# Designing a minibinder against a bacterial ATPase

The target is a bacterial ATPase, possibly a single domain of a larger protein. Its site combines strands and adjoining loops with a short helix and the tail of the chain. The binder is a helical miniprotein of 65 residues. Every structure and binding outcome here is computed, with no experiment behind it.

Target sequence: MNKETLKYIIQNFHEKGIPFLYERKLKLPLKTKKVIAVIGIRRSGKTYLLFQTIKELMANNVPMDRIIYINFEDDRLFPVQLQSMDHILNAYYEIYPENLTAPKYIFLDEIQHIKNWEKYVRRILDTENITIYITGSSSALITQKISTALRGRVIHYEVFPLSFQEILQIKTFR

Starting binder: MSDEERYDELMRLYKEARANPGRIPALLRFIRRQFPKVKMTEEQAEESAELLIFTLRRKRAEAQQ

A model of the two together, with the target as the first chain:
Amino acid sequence: MNKETLKYIIQNFHEKGIPFLYERKLKLPLKTKKVIAVIGIRRSGKTYLLFQTIKELMANNVPMDRIIYINFEDDRLFPVQLQSMDHILNAYYEIYPENLTAPKYIFLDEIQHIKNWEKYVRRILDTENITIYITGSSSALITQKISTALRGRVIHYEVFPLSFQEILQIKTFR
Amino acid sequence: MSDEERYDELMRLYKEARANPGRIPALLRFIRRQFPKVKMTEEQAEESAELLIFTLRRKRAEAQQ
């Protein structure tokens, strides 16, 4: 995962902005000391929920230069290794050195492609002024990595295709 | 069918379909009958089975507190 490629990806996202989207009722927290994990199947709208959240940050006066969006299905980043994850913030700070202590918002989309990604996420949660959003497919994020390595430090949100709503509304109490 | 009965049968059918993808058509027939607004393909049923089980269990546990 090359730092110069990461600089391009970060800058290109800032220049292109976010596409048109239909808003979900679900709203992710805009500030927390925990990692926000969005779990869902393909085409459930996970990425668009992240983009909805970025729109909300901007509506709350967060400049786009405080937003870091990386999609790990982007093959320009391959091969991806844990050791090269440090290039993300290093690339960001080369673009915006003035933001070292400023509140930042990082969106790590489809993070399951990185072996041991939880170690990086835990470190930056503890060391940076940063709000962390991660997404991944179903089993990859429910699994032991979230429950063991980030225990007590994650808020989970499950995202399904909107057509699944009737199942999700079953009254399940006694 | 009561919501409790629908929950119990849905959980049973998902567990069976997760163990054996050949049981996915039976799961989808039940879903189409009991939840007619839901649109789910066989691929989505297979892909979502673990997450739906997890989510429904979590919602039940939260409702019982």
């Amino acid at each position: 995962m090359n730092k110069e490629t990461l600089k391009y990806i970060i800058q290109n996202f800032h220049e292109k902005g976010i596409p048109f989207l239909y808003e979900r009722k679900l709203k992710l927290p805009l500030k927390t000391k925990k990692v926000i994990a969005v779990i869902g199947i393909r085409r459930s709208g996970k990425t668009y929920l992240l983009f909805q959240t970025i729109k909300e940050l901007m509506a709350n006066n967060v400049p786009m230069d405080r937003i870091i969006y990386i999609n790990f299905e982007d093959d320009r980043l391959f091969p991806v290794q844990l050791q090269s994850m440090d290039h993300i913030l290093n690339a960001y700070y080369e673009i915006y050195p003035e933001n070292l202590t400023a509140p930042k918002y990082i969106f790590l989309d489809e993070i399951q492609h990185i072996k041991n990604w939880e170690k990086y996420v835990r470190r930056i949660l503890d060391t940076e002024n940063i709000t962390i959003y991660i997404t991944g497919s179903s089993s990859a994020l429910i699994t032991q990595k979230i429950s063991t390595a980030l225990r007590g430090r994650v808020i989970h949100y499950e995202v399904f295709p909107l057509s699944f709503q009737e199942i999700l509304q079953i009254k399940t109490f006694r | 069918m009561s919501d409790e009965e629908r929950y119990d049968e849905l959980m049973r059918l998902y567990k069976e379909a997760r163990a054996n993808p050949g049981r996915i058509p039976a799961l989808l027939r039940f879903i189409r009958r009991q939840f007619p607004k839901v649109k789910m393909t066989e691929e989505q049923a297979e892909e979502s089975a673990e997450l739906l089980i997890f989510t429904l269990r979590r919602k039940r546990a939260e409702a019982q507190q």

Each step modifies the baseline, the best design so far. Replaced residues always belong to the binder. Residues numbered above 65 belong to the target, and its lower-numbered residues are labelled as such.

## The third helix and its surroundings

Problem: Step 1 makes Y7F in helix 1, and A49I and F54Y in helix 3. Y7 rests on T172, F54 lies against I142 and E158, and A49 has no steady partner. Is predicted affinity left intact?

Solution: Predicted affinity actually increases, and this variant becomes the baseline. F7 rests on I170, I49 remains unengaged, and Y54 hydrogen-bonds to T143. The added hydroxyl may suit this polar edge, though no replacement is tested alone.

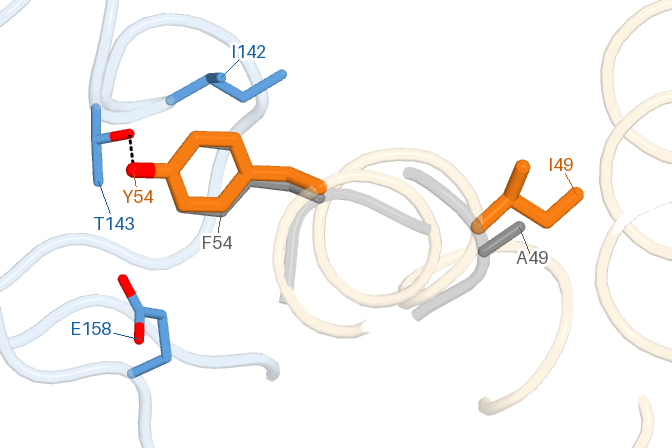
F54Y and A49I with target I142, T143 and E158; close-ups show old side chains in gray, new ones in orange and target residues in blue. Each close-up shows one of several predicted models, with close polar atoms joined by dashes; the description keeps to bonds found in a majority of the models.

Problem: Step 2 makes E46R, S48A and L56F in helix 3. E46 has no lasting contact, S48 touches target I41, and L56 touches I167. Is the variant predicted to bind worse than the baseline?

Solution: Yes, far worse. The binder shifts, A48 meets F160 and F164, and neither R46 nor F56 engages. The binder's loop loses contacts with E166 and I170, which may explain the decline.

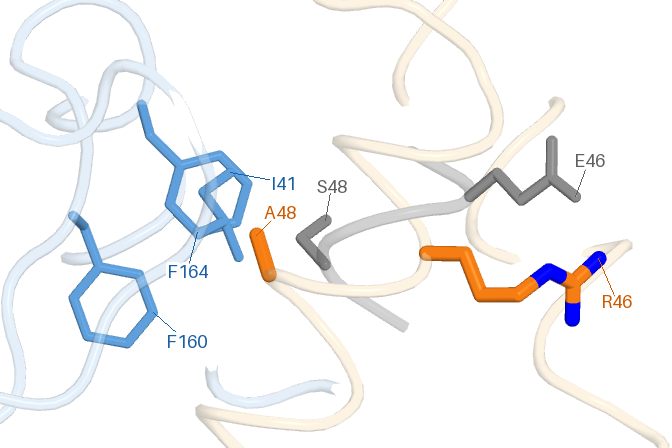
S48A and E46R with target I41, F160 and F164.

Problem: Step 3 makes L10I, K37R, E47K and R58H. L10 grazes I167 and I170, and the backbone of K37 hydrogen-bonds to E166. E47 contacts target I41 and R42, while R58 forms a salt bridge with E158. Predict the direction in which affinity shifts.

Solution: Downward; predicted affinity drops steeply, and no reliable binding arrangement emerges. Lysine would bring positive charge toward target R42, and the shorter, mostly neutral histidine is a poor partner for E158.

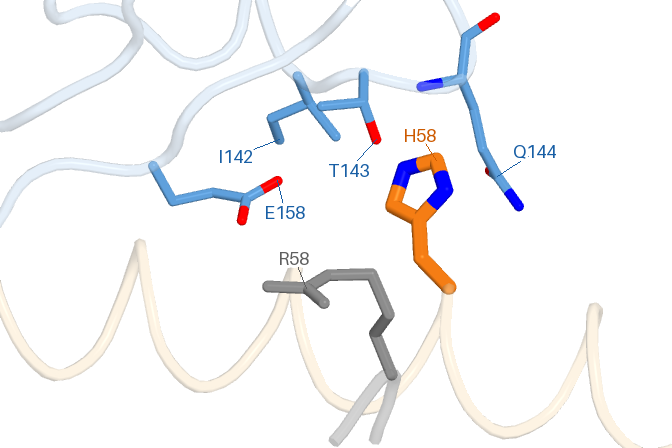
R58H laid onto the baseline pose, with target I142, T143, Q144 and E158.

Problem: Step 4 makes D3W, Y54H and T55S. D3 touches K171, Y54 contacts T143 and E158, and T55 rests on F160. Is weaker binding predicted for this variant?

Solution: Yes, much weaker binding is predicted. W3 lies along I170, K171 and F173, while H54 and S55 both hydrogen-bond to E158. The T143 bond disappears, but the contacts hardly explain so large a loss.

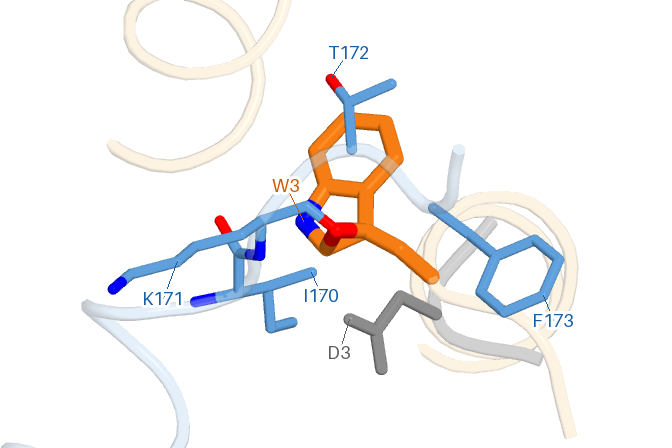
D3W with target I170, K171, T172 and F173.

Problem: Step 5 makes F7M, K39L, L51I and R58M. F7 touches I170, K39 bonds to S163 through its backbone, and R58 pairs with E158. L51 nestles against target I39, G40, E158 and F160. Does modelled affinity remain intact?

Solution: No, it drops sharply. I51 keeps the same neighbors, M7 touches I170 and T172, and L39 retains part of the bonding to S163. Uncharged M58 loses the salt bridge, a plausible contributor.

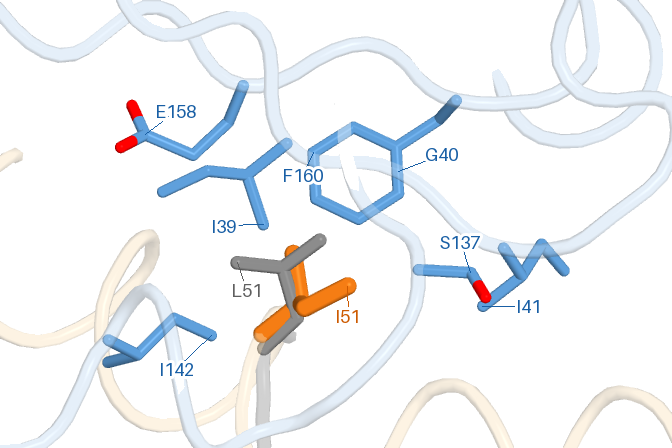
L51I with target I39, G40, I41, S137, I142, E158 and F160.

## Contacts along the target's helix and loops

Problem: Step 6 makes Y14L, E42T, S48A and L56F. Binder Y14 and E42 have no steady partners, S48 touches target I41, and L56 touches I167. Is computed binding worse than the baseline's?

Solution: No, it is better, and this becomes the baseline. A48 stays on target I41, while F56 spans I167 and I170, a greasy surface suited to a ring. L14 and T42 remain unengaged. Step 2 also contains S48A and L56F, so their effect seems to depend on accompanying replacements, even ones without target contacts.

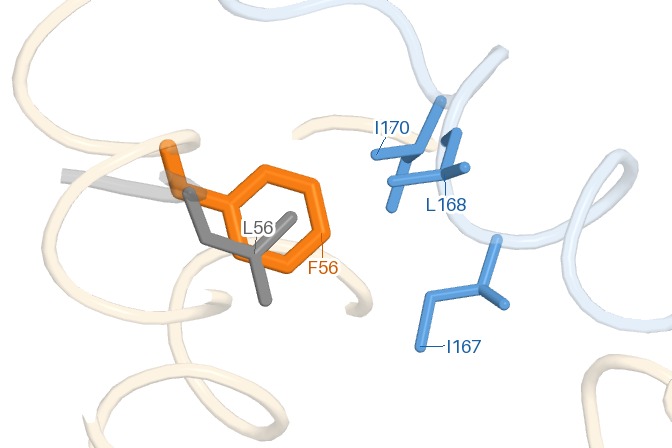
L56F with target I167, L168 and I170.

Problem: Step 7 makes F35R and M40F in the binder's loop, plus E47D. F35 covers E166, I167 and I170, and M40 rests on F164. E47 now forms a salt bridge with target R42. Which way is affinity predicted to move?

Solution: Far downward, with no dependable model of the complex. Arginine probably suits the isoleucines poorly, and the shorter aspartate may not reach target R42.

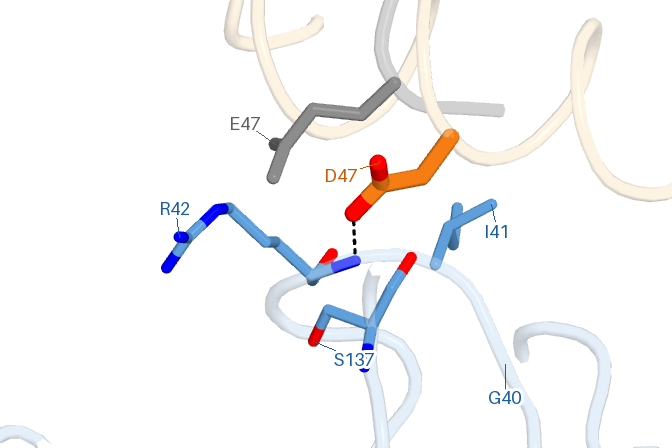
E47D with target G40, I41, R42 and S137.

Problem: Step 8 makes P36D, E47D, L51R and L52K. P36 brushes E166, E47 pairs with target R42, and both leucines lie against F160. Is this variant expected to bind less well?

Solution: Yes, much weaker binding is expected, and the binder's placement is uncertain. Burying charges against the largely nonpolar patch around F160 is probably costly.

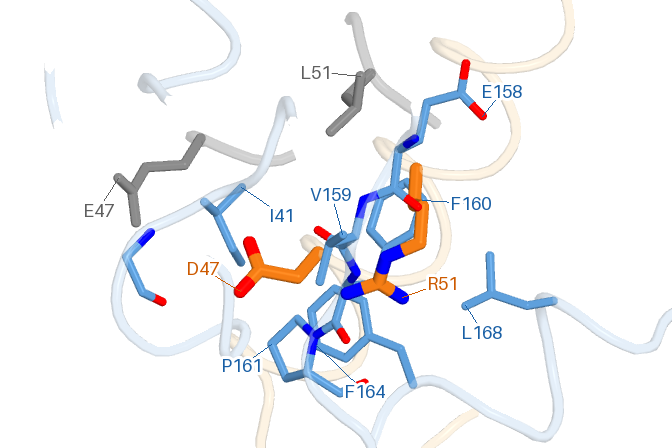
L51R and E47D laid onto the baseline pose, with target I41, R42, E158, V159, F160, P161, F164 and L168.

Problem: Step 9 makes Q44N, F56L, K59Q and R60A. Q44 touches target I41 and F164, F56 spans I167 and I170, and K59 and R60 skim the target near T172. Is predicted affinity preserved?

Solution: No, it falls greatly. N44 loses F164, L56 loses I170, Q59 only grazes L168, and A60 is unengaged. The smaller side chains may leave too much nonpolar surface uncovered.

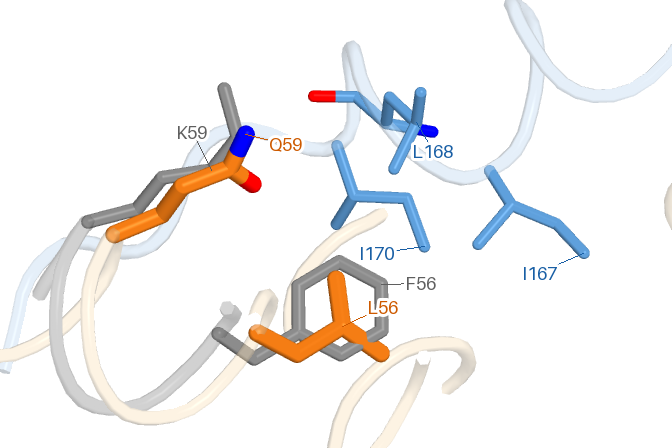
F56L and K59Q with target I167, L168 and I170.

## The strands and the flanking contacts

Problem: Step 10 makes E50D, L51M, Y54I and F56L. E50 grazes I142, L51 sits between S138 and the strands, Y54 rests on E158, and F56 covers I167 and I170. Is the variant a worse binder in the prediction?

Solution: Yes, worse. M51 keeps its neighbors except S138, D50 is unengaged, I54 scarcely reaches E158, and L56 loses I170. Losing the rings probably loosens the packing.

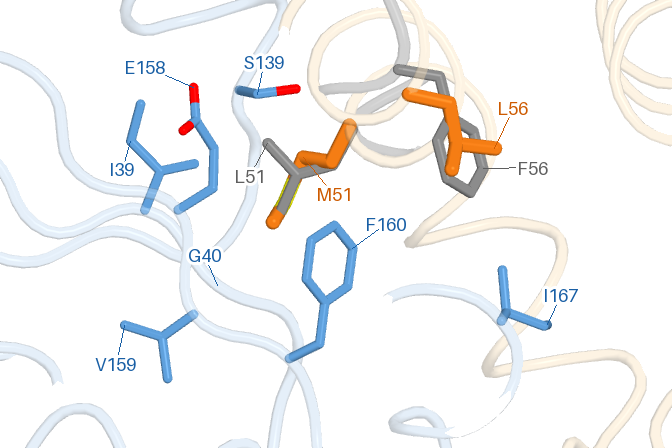
L51M and F56L with target I39, G40, S139, E158, V159, F160 and I167.

Problem: Step 11 makes R6E, M40K, L51A and Y54F. R6 brushes I170, M40 touches F164, L51 lies against the strands, and Y54 rests on E158. Predict how affinity shifts.

Solution: It likely plunges, and the binder finds no convincing position. Alanine could leave a cavity at 51, while lysine would put charge beside F164.

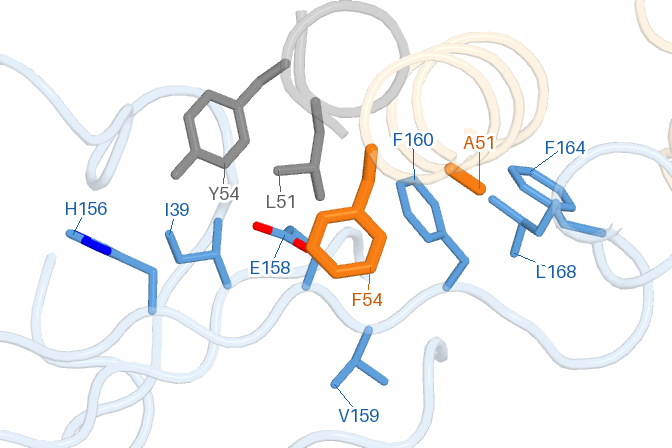
L51A and Y54F laid onto the baseline pose, with target I39, H156, E158, V159, F160, F164 and L168.

Problem: Step 12 makes F7H, E47W, F56Y and Q64Y. F7 and F56 both touch I170, E47 pairs with target R42, and Q64 contacts R174. Would one anticipate a loss of predicted affinity?

Solution: Yes, a large loss is predicted, with no trustworthy arrangement. Tryptophan cannot form the salt bridge, and more polar rings may suit I170 less well.

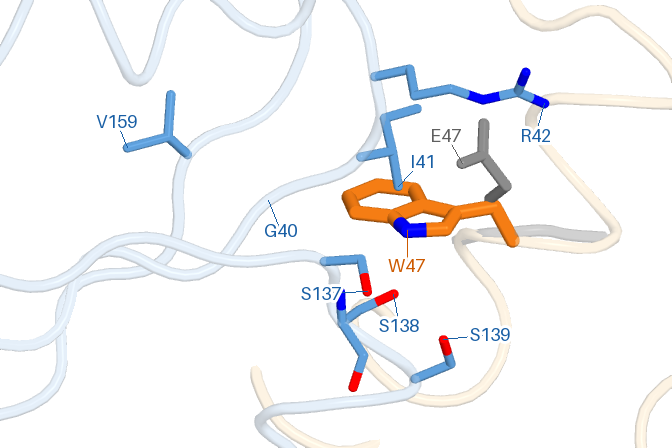
E47W laid onto the baseline pose, with target G40, I41, R42, S137, S138, S139 and V159.

Problem: Step 13 makes K37R, E47D, Y54D and K59S. K37 contacts E166, E47 pairs with target R42, Y54 rests on E158, and K59 skims L168 and T172. Does computed affinity hold?

Solution: No, it drops heavily. R37 gains a salt bridge with E166, but D47 loses target R42 and S138, and D54 and S59 make only glancing contact. Aspartate appears too short at 47, and at 54 it may be repelled by E158.

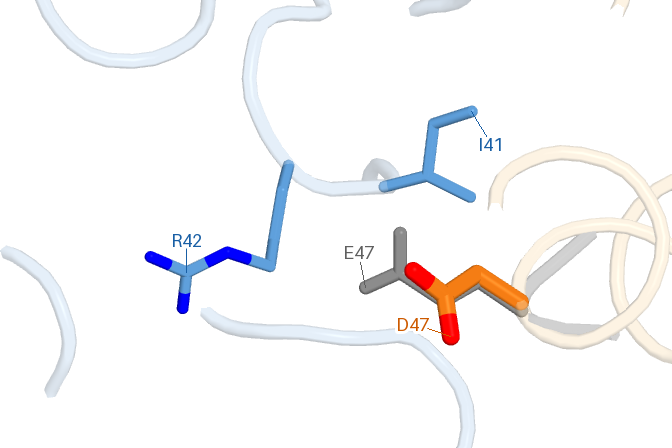
E47D with target I41 and R42.

## The target's helix and tail

Problem: Step 14 makes E4L, L10F and E50D. E4 touches F173, L10 touches I167, and E50 grazes I142. Is predicted binding worse than the baseline's?

Solution: No, the two are comparable, and the baseline is retained. L4 meets R174, F10 stays on I167, and D50 brushes S138. These positions seem tolerant, which suggests that E50D is not the main problem in step 10.

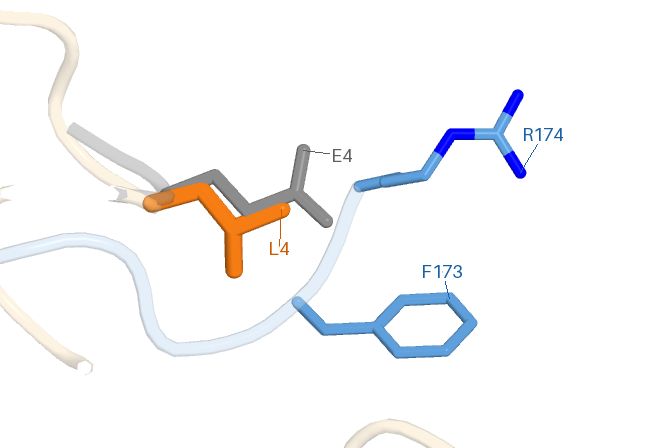
E4L with target F173 and R174.

Problem: Step 15 makes I31V, V38A, L52I and R60V. I31 touches I167, V38 sits against F164, E166 and I167, L52 rests on F160, and R60 skims the tail. In which direction should modelled affinity move?

Solution: Steeply downward, with no credible placement. Trimming I31 and V38 may open gaps against the target's helix, although the other replacements could contribute.

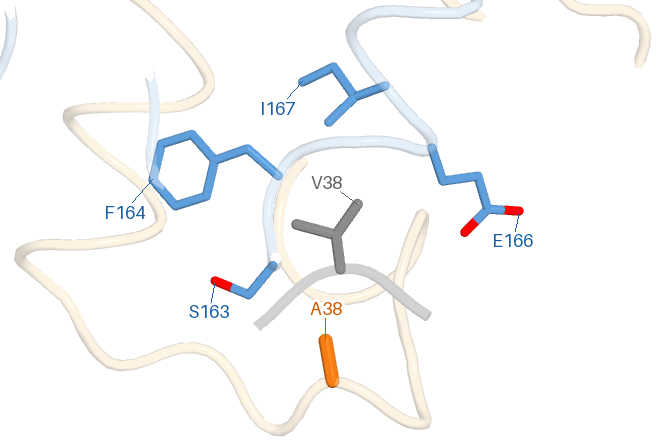
V38A laid onto the baseline pose, with target S163, F164, E166 and I167.

Problem: Step 16 makes I31L, P36G and R58S. I31 touches I167, P36 brushes E166, and R58 pairs with E158. Is this variant expected to bind less well than the baseline?

Solution: Yes, weaker binding is predicted. L31 keeps I167 and the G36 backbone bonds to E166, but S58 loses the salt bridge and V38 leaves F164. Those losses probably outweigh the new bond.

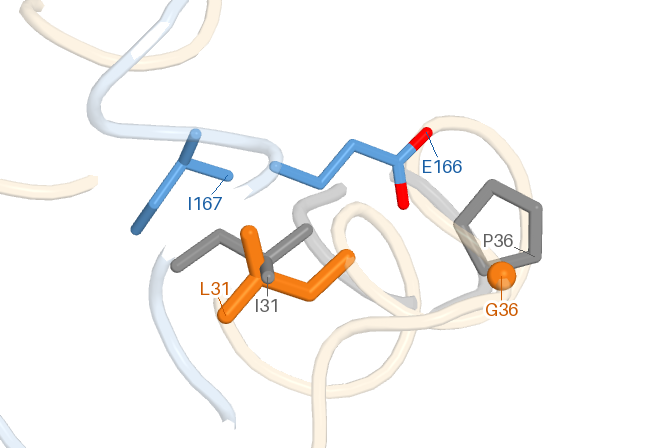
I31L and P36G with target E166 and I167.

## What the target wants

The best design comes from step 6. It carries Y7F, Y14L, E42T, S48A, A49I, F54Y and L56F, and is predicted to bind better than the start, with a confidently modelled interface.

Final binder: MSDEERFDELMRLLKEARANPGRIPALLRFIRRQFPKVKMTTEQAEEAIELLIYTFRRKRAEAQQ

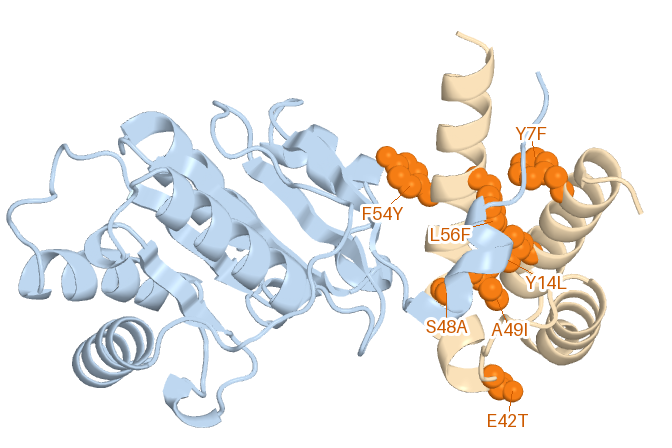
The final complex, with the target in pale blue, the binder in pale orange and side chains that differ from the start as orange spheres.

The predictions favor a nonpolar center. Binder L51 and L52 cover F160, V38 and M40 cover F164, and F7, I31, F35 and F56 cover the I167 and I170 patch. Y54 rests on E158, and the loop backbone at 37 and 39 bonds to E166 and S163.

They also favor long charged side chains on the flanks: glutamate at 47 for target R42 and arginine at 58 for E158. Every variant replacing E47, L51 or R58 fares worse, though always with other replacements present. The computed results argue against charging or shrinking the central side chains, and against giving up either salt bridge for new contacts at the rim.